Designing a minibinder for a Sulfurimonadaceae globin

The site on this globin domain-containing protein from Sulfurimonadaceae is a chemical patchwork. Its helices present alanines, serines and larger hydrophobic residues among lysines, arginines and glutamates, so a binder has to cover nonpolar surface while leaving nearby polar groups with a partner or with access to water.

Target sequence: MIPEEHFKNLQKSAPKVAENIHEITERTFTLLFDAHPELKVLFKDVSREYPREFGSAVLALSSLIDRPDKLQLFAVKFKAMHPSVSPEAFGFMFEALLRAMKQVMGLKALPKAINAWDAAITHFREHYL

The starting design is a 70-residue helical minibinder: DEAIEAFVEFYAEQMRRINAAEGEDGPEERRRLLEALEDRSEAIMDYLLEKPLRFQGMTPEEREEDDRRR

Computed backbone of the complex, before any changes:
């Protein structure tokens, strides 16, 4: 479970994140492959819609963050979406996601909102991946 | 993808409603709205997994063959 302050800030920022999710996730993969070109091979055959699919999975993750039973099942499905991606590569993907969120949303992404999404993603990574 | 866009819009509206819920019934309304969103989040993940070829790589040969059929 994440701290209540982060949970509240996650929920408050969620509508604006969702409004920008497609641009955020397109930027995510640009940043990811700039920083880690070796990871391109893991995604060479995915659909052009994959960033949008990843974006919807991220939003789904956030909605389940306080439900351990559902989050556990979500994690199985999320890993099945990326059968060749290691835990380390997931870490790079989520780091790129948070950077993309800051870049795309700019002033709309208050530090407390970014910190809340970071806390949720870190909790997911540490306890379920 | 129409299902993905529908989910994103539903998510945004549910979160707006959760943030707007107030008064003595606010906690229960927020719980109800979140529970409905959790159900849709599970459904979108099942939808995404029904597209295994989209999440799994194709060999170069399979990809060329698929492109030719389009």
């Amino acid at each position: 479970m994440i701290p209540e302050e982060h949970f509240k800030n996650l929920q408050k920022s969620a509508p604006k994140v969702a409004e920008n999710i497609h641009e955020i996730t397109e930027r995510t993969f640009t940043l990811l492959f700039d920083a880690h070109p070796e990871l391109k091979v893991l995604f060479k055959d995915v659909s052009r819609e994959y960033p949008r699919e990843f974006g919807s999975a991220v939003l789904a993750l956030s909605s389940l963050i306080d439900r351990p039973d559902k989050l556990q099942l979500f994690a199985v499905k999320f890993k099945a979406m990326h059968p060749s991606v290691s835990p380390e590569a997931f870490g790079f993907m989520f780091e790129a996601l948070l950077r993309a969120m800051k870049q795309v949303m700019g002033l709309k992404a208050l530090p407390k909102a970014i910190n809340a999404w970071d806390a949720a993603i870190t909790h997911f990574r540490e306890h379920y991946l | 993808d129409e299902a993905i866009e529908a989910f994103v819009e539903f998510y945004a509206e549910q979160m707006r409603r959760i943030n707007a819920a107030e008064g003595e019934d606010g906690p229960e309304e927020r719980r109800r709205l979140l529970e409905a969103l959790e159900d849709r989040s599970e459904a979108i993940m099942d939808y995404l997994l029904e597209k295994p070829l989209r999440f799994q790589g194709m060999t170069p040969e399979e990809r060329e063959e698929d492109d030719r059929r389009r």

All structures here are computer models, and every effect on binding is predicted from the modelled interface, with nothing measured. The binder's first helix lies along target residues including A18, S56 and L59, and its second runs past target A60, K70 and M81. Each step mutates the binder and is compared with the running best, initially the starting design.

Step 1, D1F/F7A, is predicted to bind much more weakly. At the binder's N-terminus, F1 rests on target E49, which the aspartate only grazed. In the first helix, the F7 ring covered target S56 and A60, and alanine keeps no steady contact. Uncovering that surface is a likely cost, though the two mutations are not separated.

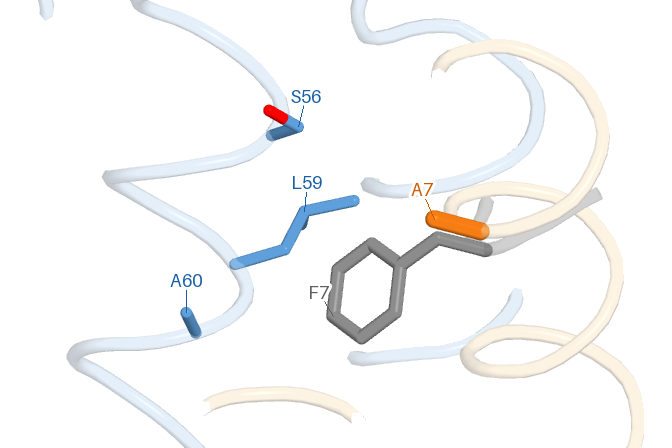
F7A beside target S56, L59 and A60, with the old side chain in gray, the new one in orange and target residues in blue. Only one of the repeated predictions is pictured each time, with dashes for its possible hydrogen bonds; some don't hold up in repeat predictions, and the text doesn't count them.

In step 2, M45D, the modelled interaction gets much weaker. Binder M45 reaches from the second helix into a largely nonpolar patch formed by target A57, A60, F74, K77, F78 and M81. The variant has no reliable docked position, so its contacts are unknown, but a short, charged aspartate would probably fill this space poorly and be costly to strip of water.

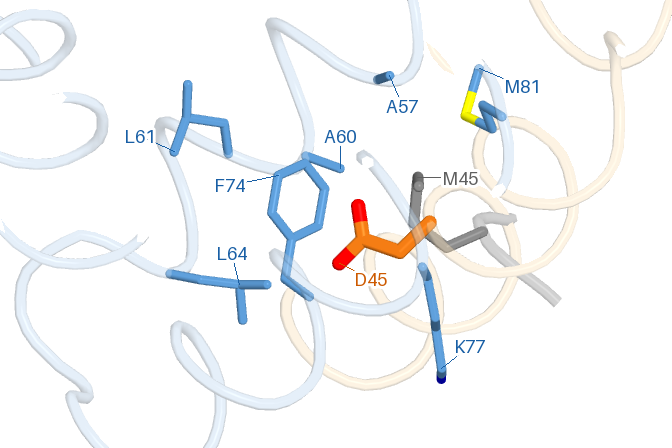
M45D, with the variant laid onto the earlier pose, among target A57, A60, L61, L64, F74, K77 and M81.

Step 3, I4Y/M58Y, comes out about level in the prediction. Binder I4 lay against target R52 and E53; tyrosine keeps R52 and reaches E49, making a hydrogen bond there. The loop residue at binder position 58 goes from brushing target D45 to no steady contact, and binder R63 loses its salt bridge to D45. The starting design remains the running best.

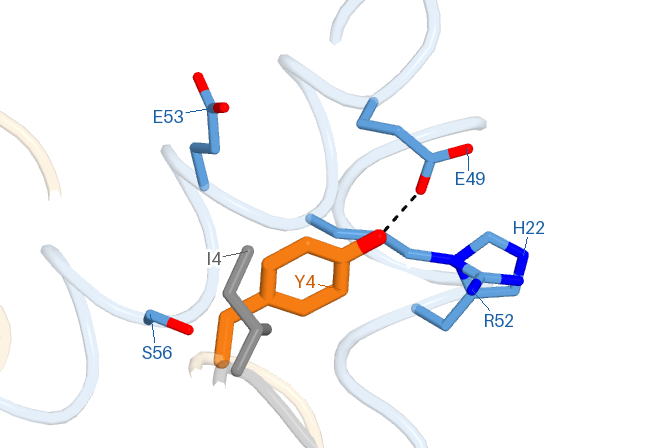
I4Y near target H22, E49, R52, E53 and S56.

With step 4, I44M, predicted binding is essentially unchanged. The isoleucine in the binder's second helix only skims target S56 and A60, and methionine skims S56 alone. Exchanging hydrophobic side chains seems to matter little at such a marginal contact.

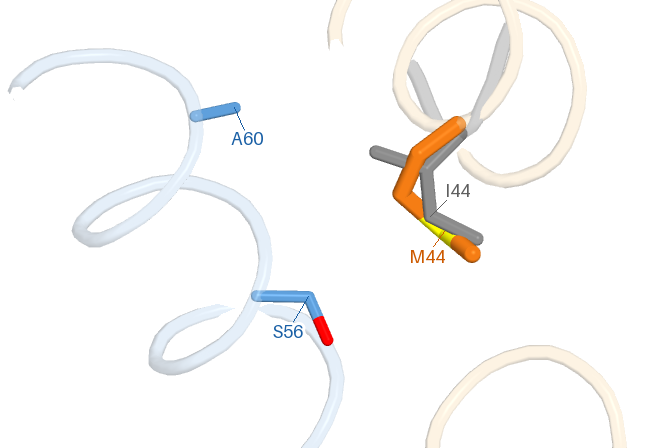
I44M beside target S56 and A60.

Step 5, E5D, also leaves the modelled interaction about the same. Binder E5 packs against and hydrogen-bonds to target H22 while forming a salt bridge with R52. The shorter aspartate holds on to R52 alone, suggesting that the H22 contact is dispensable when the charge pair survives.

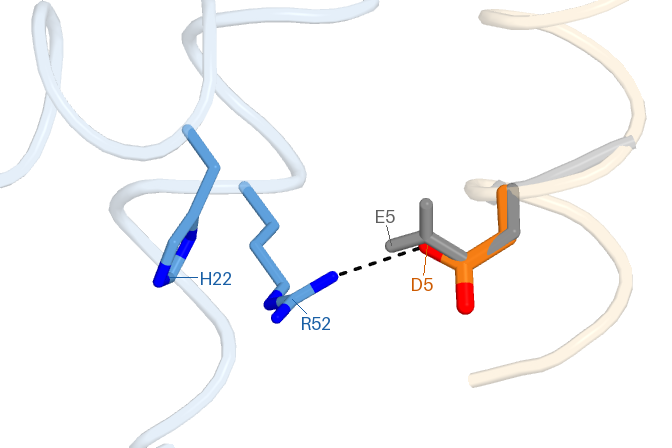
E5D with target H22 and R52.

Step 6, L34H, makes no clear difference in the prediction. The leucine in the binder's second helix lightly touches target Q11, S63 and D66, and histidine makes a hydrogen bond to Q11. Binder R63 again loses target D45. A new hydrogen bond at the rim may be worth little because water offers similar ones.

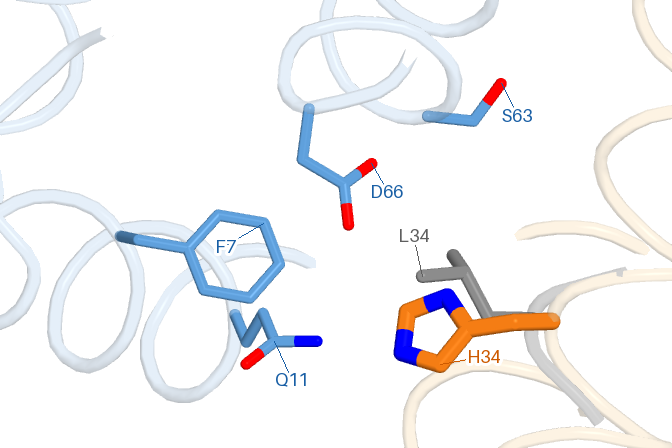
L34H near the target's F7, Q11, S63 and D66.

Step 7, E38A/S41H, comes out far behind in the prediction. Binder E38 packed on target L64, R67 and K70 and formed salt bridges with the latter two; alanine gives these up, although binder E35 picks up R67. Histidine at 41 keeps the serine's contact with target A60 and its hydrogen bond to S63, adding L59 and a bond to the A60 backbone. Meanwhile binder F7, V8 and M45 lose target A60, A18 and F78, respectively. Lost charge pairing and crowding by the histidine could both contribute.

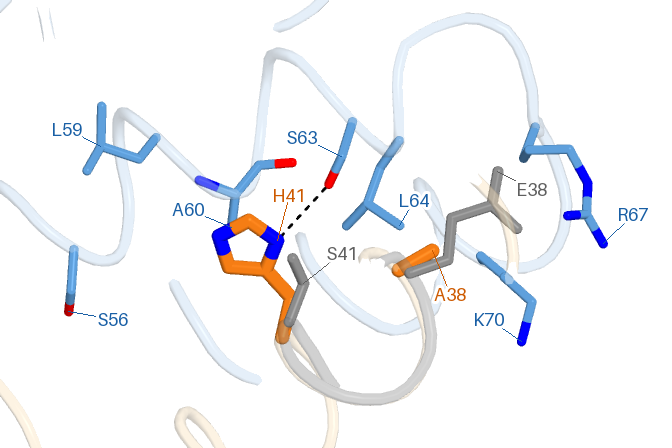
E38A/S41H with target S56, L59, A60, S63, L64, R67 and K70.

Step 8, Y11I, is predicted to bind more weakly. From the binder's first helix, Y11 spans target A14, A18 and L59 and hydrogen-bonds to S62. Isoleucine retains only L59. It is still hydrophobic, but apparently lacks the reach to cover the alanines, and it has no polar tip for the serine.

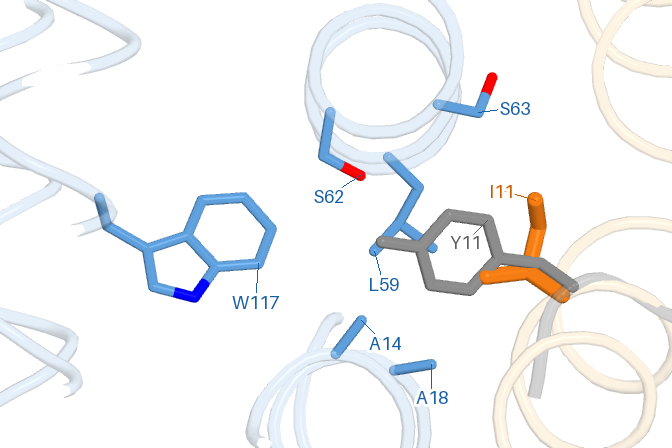
Y11I among target A14, A18, L59, S62, S63 and W117.

In step 9, E42D, the modelled interaction holds steady. Both acids form a salt bridge from the binder's second helix to target K70, although binder E38 loses its own bridge to that lysine in the variant. A flexible lysine with several acidic neighbours can probably accommodate a shorter partner.

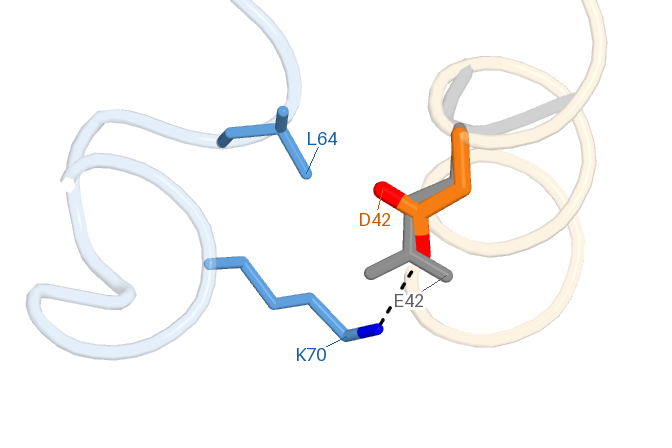
E42D beside target L64 and K70.

Step 10, A12I/L37R, comes out behind in the prediction. Binder A12 only grazed target P15 and A18, whereas isoleucine packs on A18 and E19. Arginine at 37 keeps the leucine's contact with target S63 and adds a hydrogen bond to its backbone. However, binder V8 loses target A18 and L59, and binder F7 shifts from A60 to L59. The added bulk may unseat the first helix, but neither mutation can be singled out.

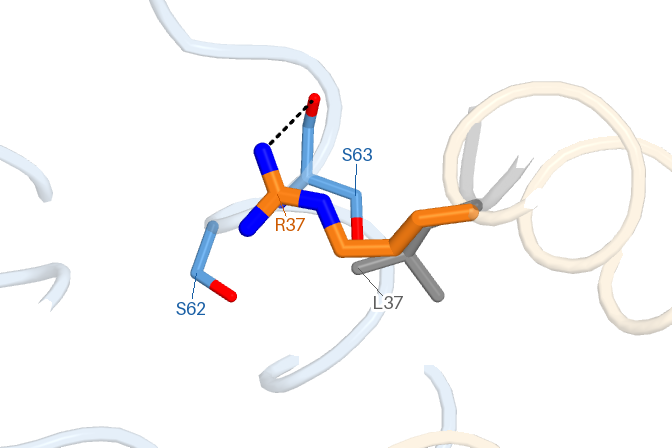
L37R next to target S62 and S63.

Step 11, A12S, is predicted to bind about as tightly as the running best. Like alanine, serine merely brushes target P15 and A18, and it now brushes E19 too. Binder R63 loses its bridge to target D45. A small side chain, polar or not, seems acceptable at binder position 12.

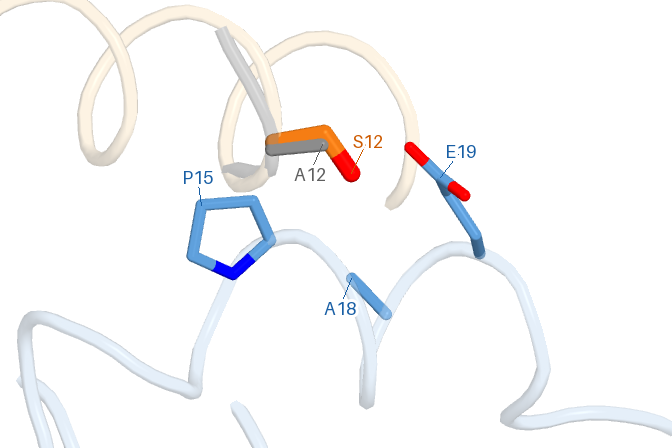
A12S near target P15, A18 and E19.

With step 12, F7L, the modelled interaction gets weaker. Leucine still packs on target S56 but no longer on A60. As only one residue changes, this supports the reading of step 1: the broad ring of binder F7 appears to cover this shallow surface better than a smaller aliphatic group.

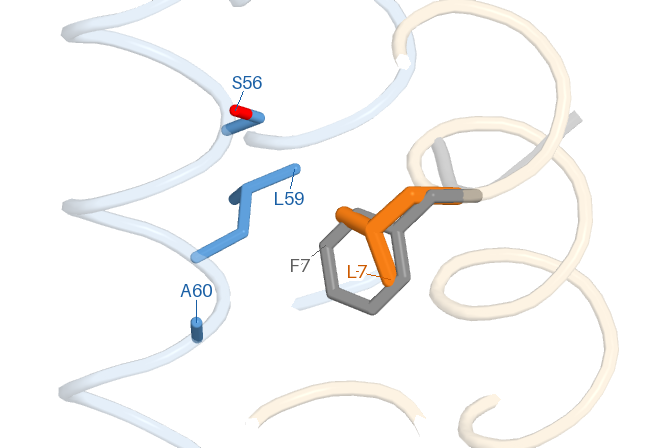
F7L beside target S56, L59 and A60.

Step 13, S41F, is predicted to bind far more weakly. Phenylalanine gives up the serine's hydrogen bond to target S63 and spreads over S56, A57, A60 and F74. Binder F7 loses target A60 and binder V8 loses A18, just as in step 7. Histidine kept the S63 bond there, so the feature the two variants share is bulk. A ring at binder position 41 probably displaces neighbouring contacts even while making its own.

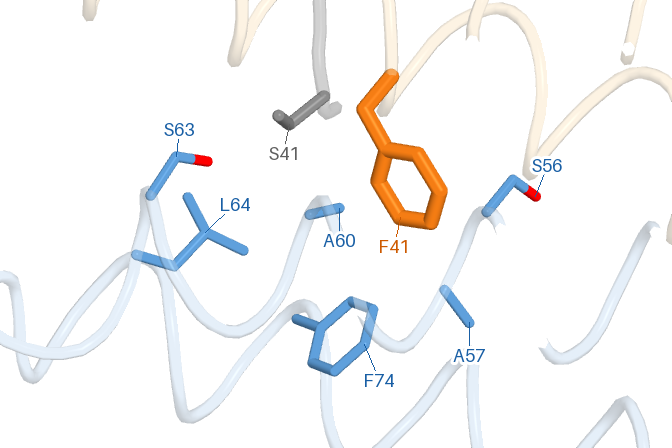
S41F among target S56, A57, A60, S63, L64 and F74.

Step 14, F7Y, finishes level with the running best in the prediction. Tyrosine preserves the packing on target S56 and A60 and adds a hydrogen bond to the A60 backbone. The aromatic ring seems to be what counts, with the hydroxyl tolerated but bringing no clear gain.

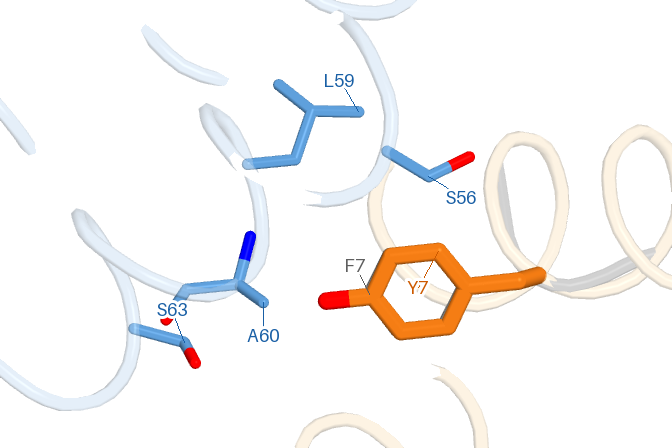
F7Y beside target S56, L59, A60 and S63.

In step 15, F7M/Y11N, the modelled interaction gets much weaker. Binder F7 and Y11 together covered target A14, A18, S56, L59 and A60, and without them the model cannot place the binder with confidence. The individual effects are unknown, but the result fits the losses predicted when either ring alone was replaced by an aliphatic side chain.

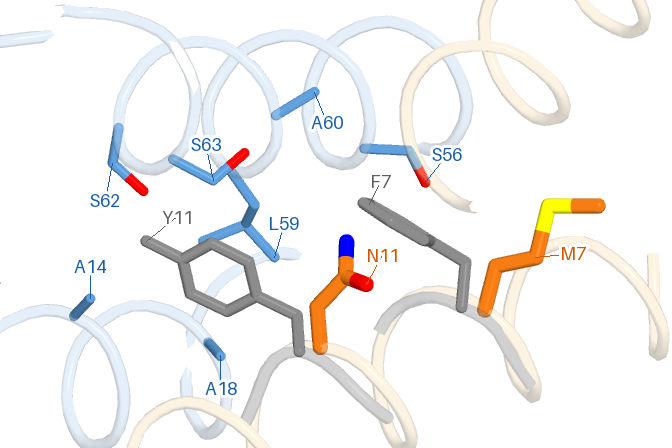
F7M/Y11N with target A14, A18, S56, L59, A60, S62 and S63.

Step 16, K51R, has no appreciable effect on predicted binding. The lysine, late in the binder's second helix, hardly reaches target E53, while arginine forms a salt bridge with it. Water may screen this pair enough that it adds little. The running best is still the starting design.

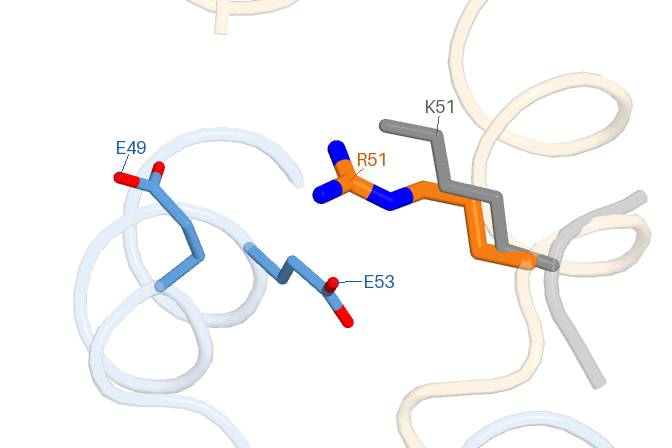
K51R near target E49 and E53.

Step 17, F55Y, is predicted to bind more tightly. The phenylalanine near the end of the binder's second helix packed on target Y50 and M81, whereas tyrosine only grazes S47 in a target loop. The contacts do not explain the gain, since the new side chain touches less. F55Y is carried forward in the new running best.

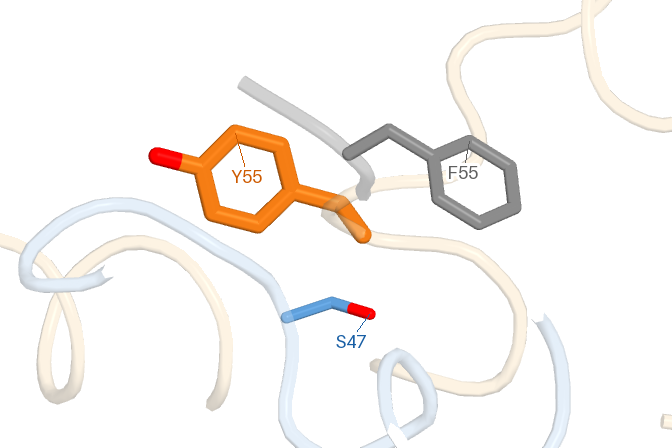
F55Y near target S47, with the old binder laid onto the new pose.

Step 18, D66F, comes out about even with this running best in the prediction. Neither aspartate nor phenylalanine at this position in the binder's third helix makes steady contact with the target, which probably accounts for the result. Binder K51 gains packing on target E53, and the mutation is not kept.

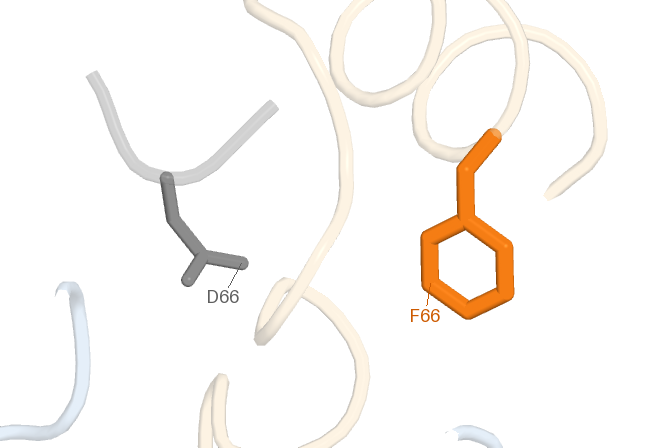
D66F, with the old binder laid onto the new pose and no target residue close enough to draw.

Step 19, P52S/D66F, comes out ahead in the prediction. Binder P52, in the second helix, had no steady target contact; serine packs on target M81 and hydrogen-bonds to its backbone, which proline cannot do. Binder F66 now rests on target S47. Binder S41 gains target L64 and binder L48 gains A57, while binder M45 and L49 let go of M81 and E38 stops packing on K70. Since D66F alone changed little, P52S appears to be needed, perhaps because removing proline also lets the helix settle differently. F66 may still help in this combination, and both mutations are carried forward.

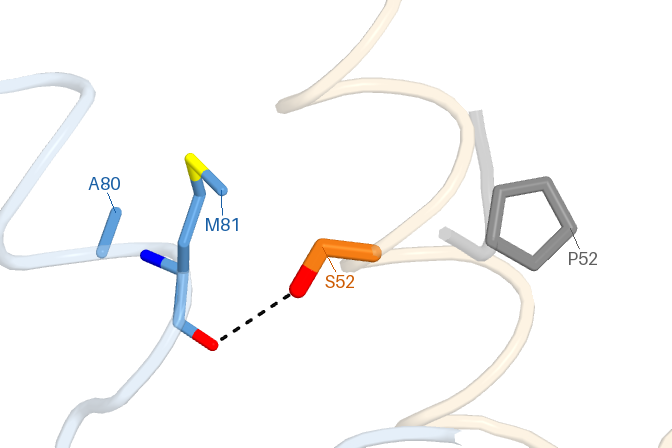
P52S beside target A80 and M81, with the old binder laid onto the new pose.

The best design overall is P52S/F55Y/D66F, which is predicted to bind much more tightly than the starting design and has a confidently modelled interface: DEAIEAFVEFYAEQMRRINAAEGEDGPEERRRLLEALEDRSEAIMDYLLEKSLRYQGMTPEEREEFDRRR

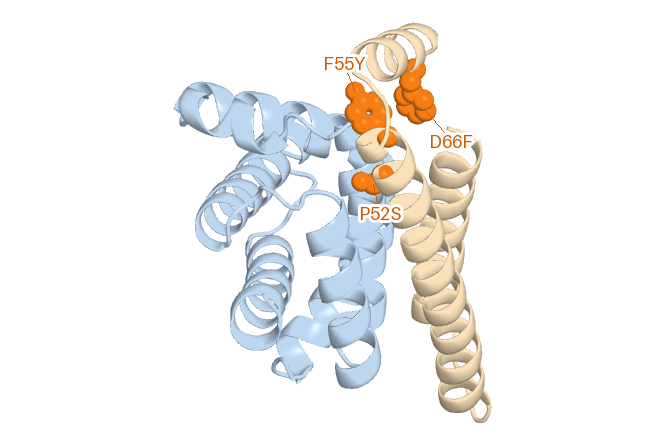
The whole final complex, with the target in pale blue, the binder in pale orange and the side chains that differ from the start as orange spheres.

For this target, the predictions favor a core of well-fitted nonpolar contacts. Binder position 7 needs an aromatic ring, phenylalanine or tyrosine, over target S56 and A60. Position 11 does better with tyrosine, which spans target A14, A18 and L59 and reaches S62. Methionine at binder 45 suits the patch around target F74 and F78, and position 41 is best kept small, with serine bonding to target S63. Around this core, the models retain binder acids at 5, 38, 39, 42 and 46 facing target R52, R67, K70 and K77, and either glutamate or aspartate serves at 5 and 42.

The predicted gains come from the far end of the interface, with serine at binder 52 against target M81 and tyrosine at 55, which in the final model packs on the target's D45, V46 and S47 loop, where binder F66 also touches S47. The predictions argue against aspartate at binder 45, rings at 41, non-aromatic replacements at 7 or 11, and enlarging 12 and 37 together. They give little reward for an extra polar contact at the rim, and they disfavor added bulk that comes at the expense of the first helix's packing.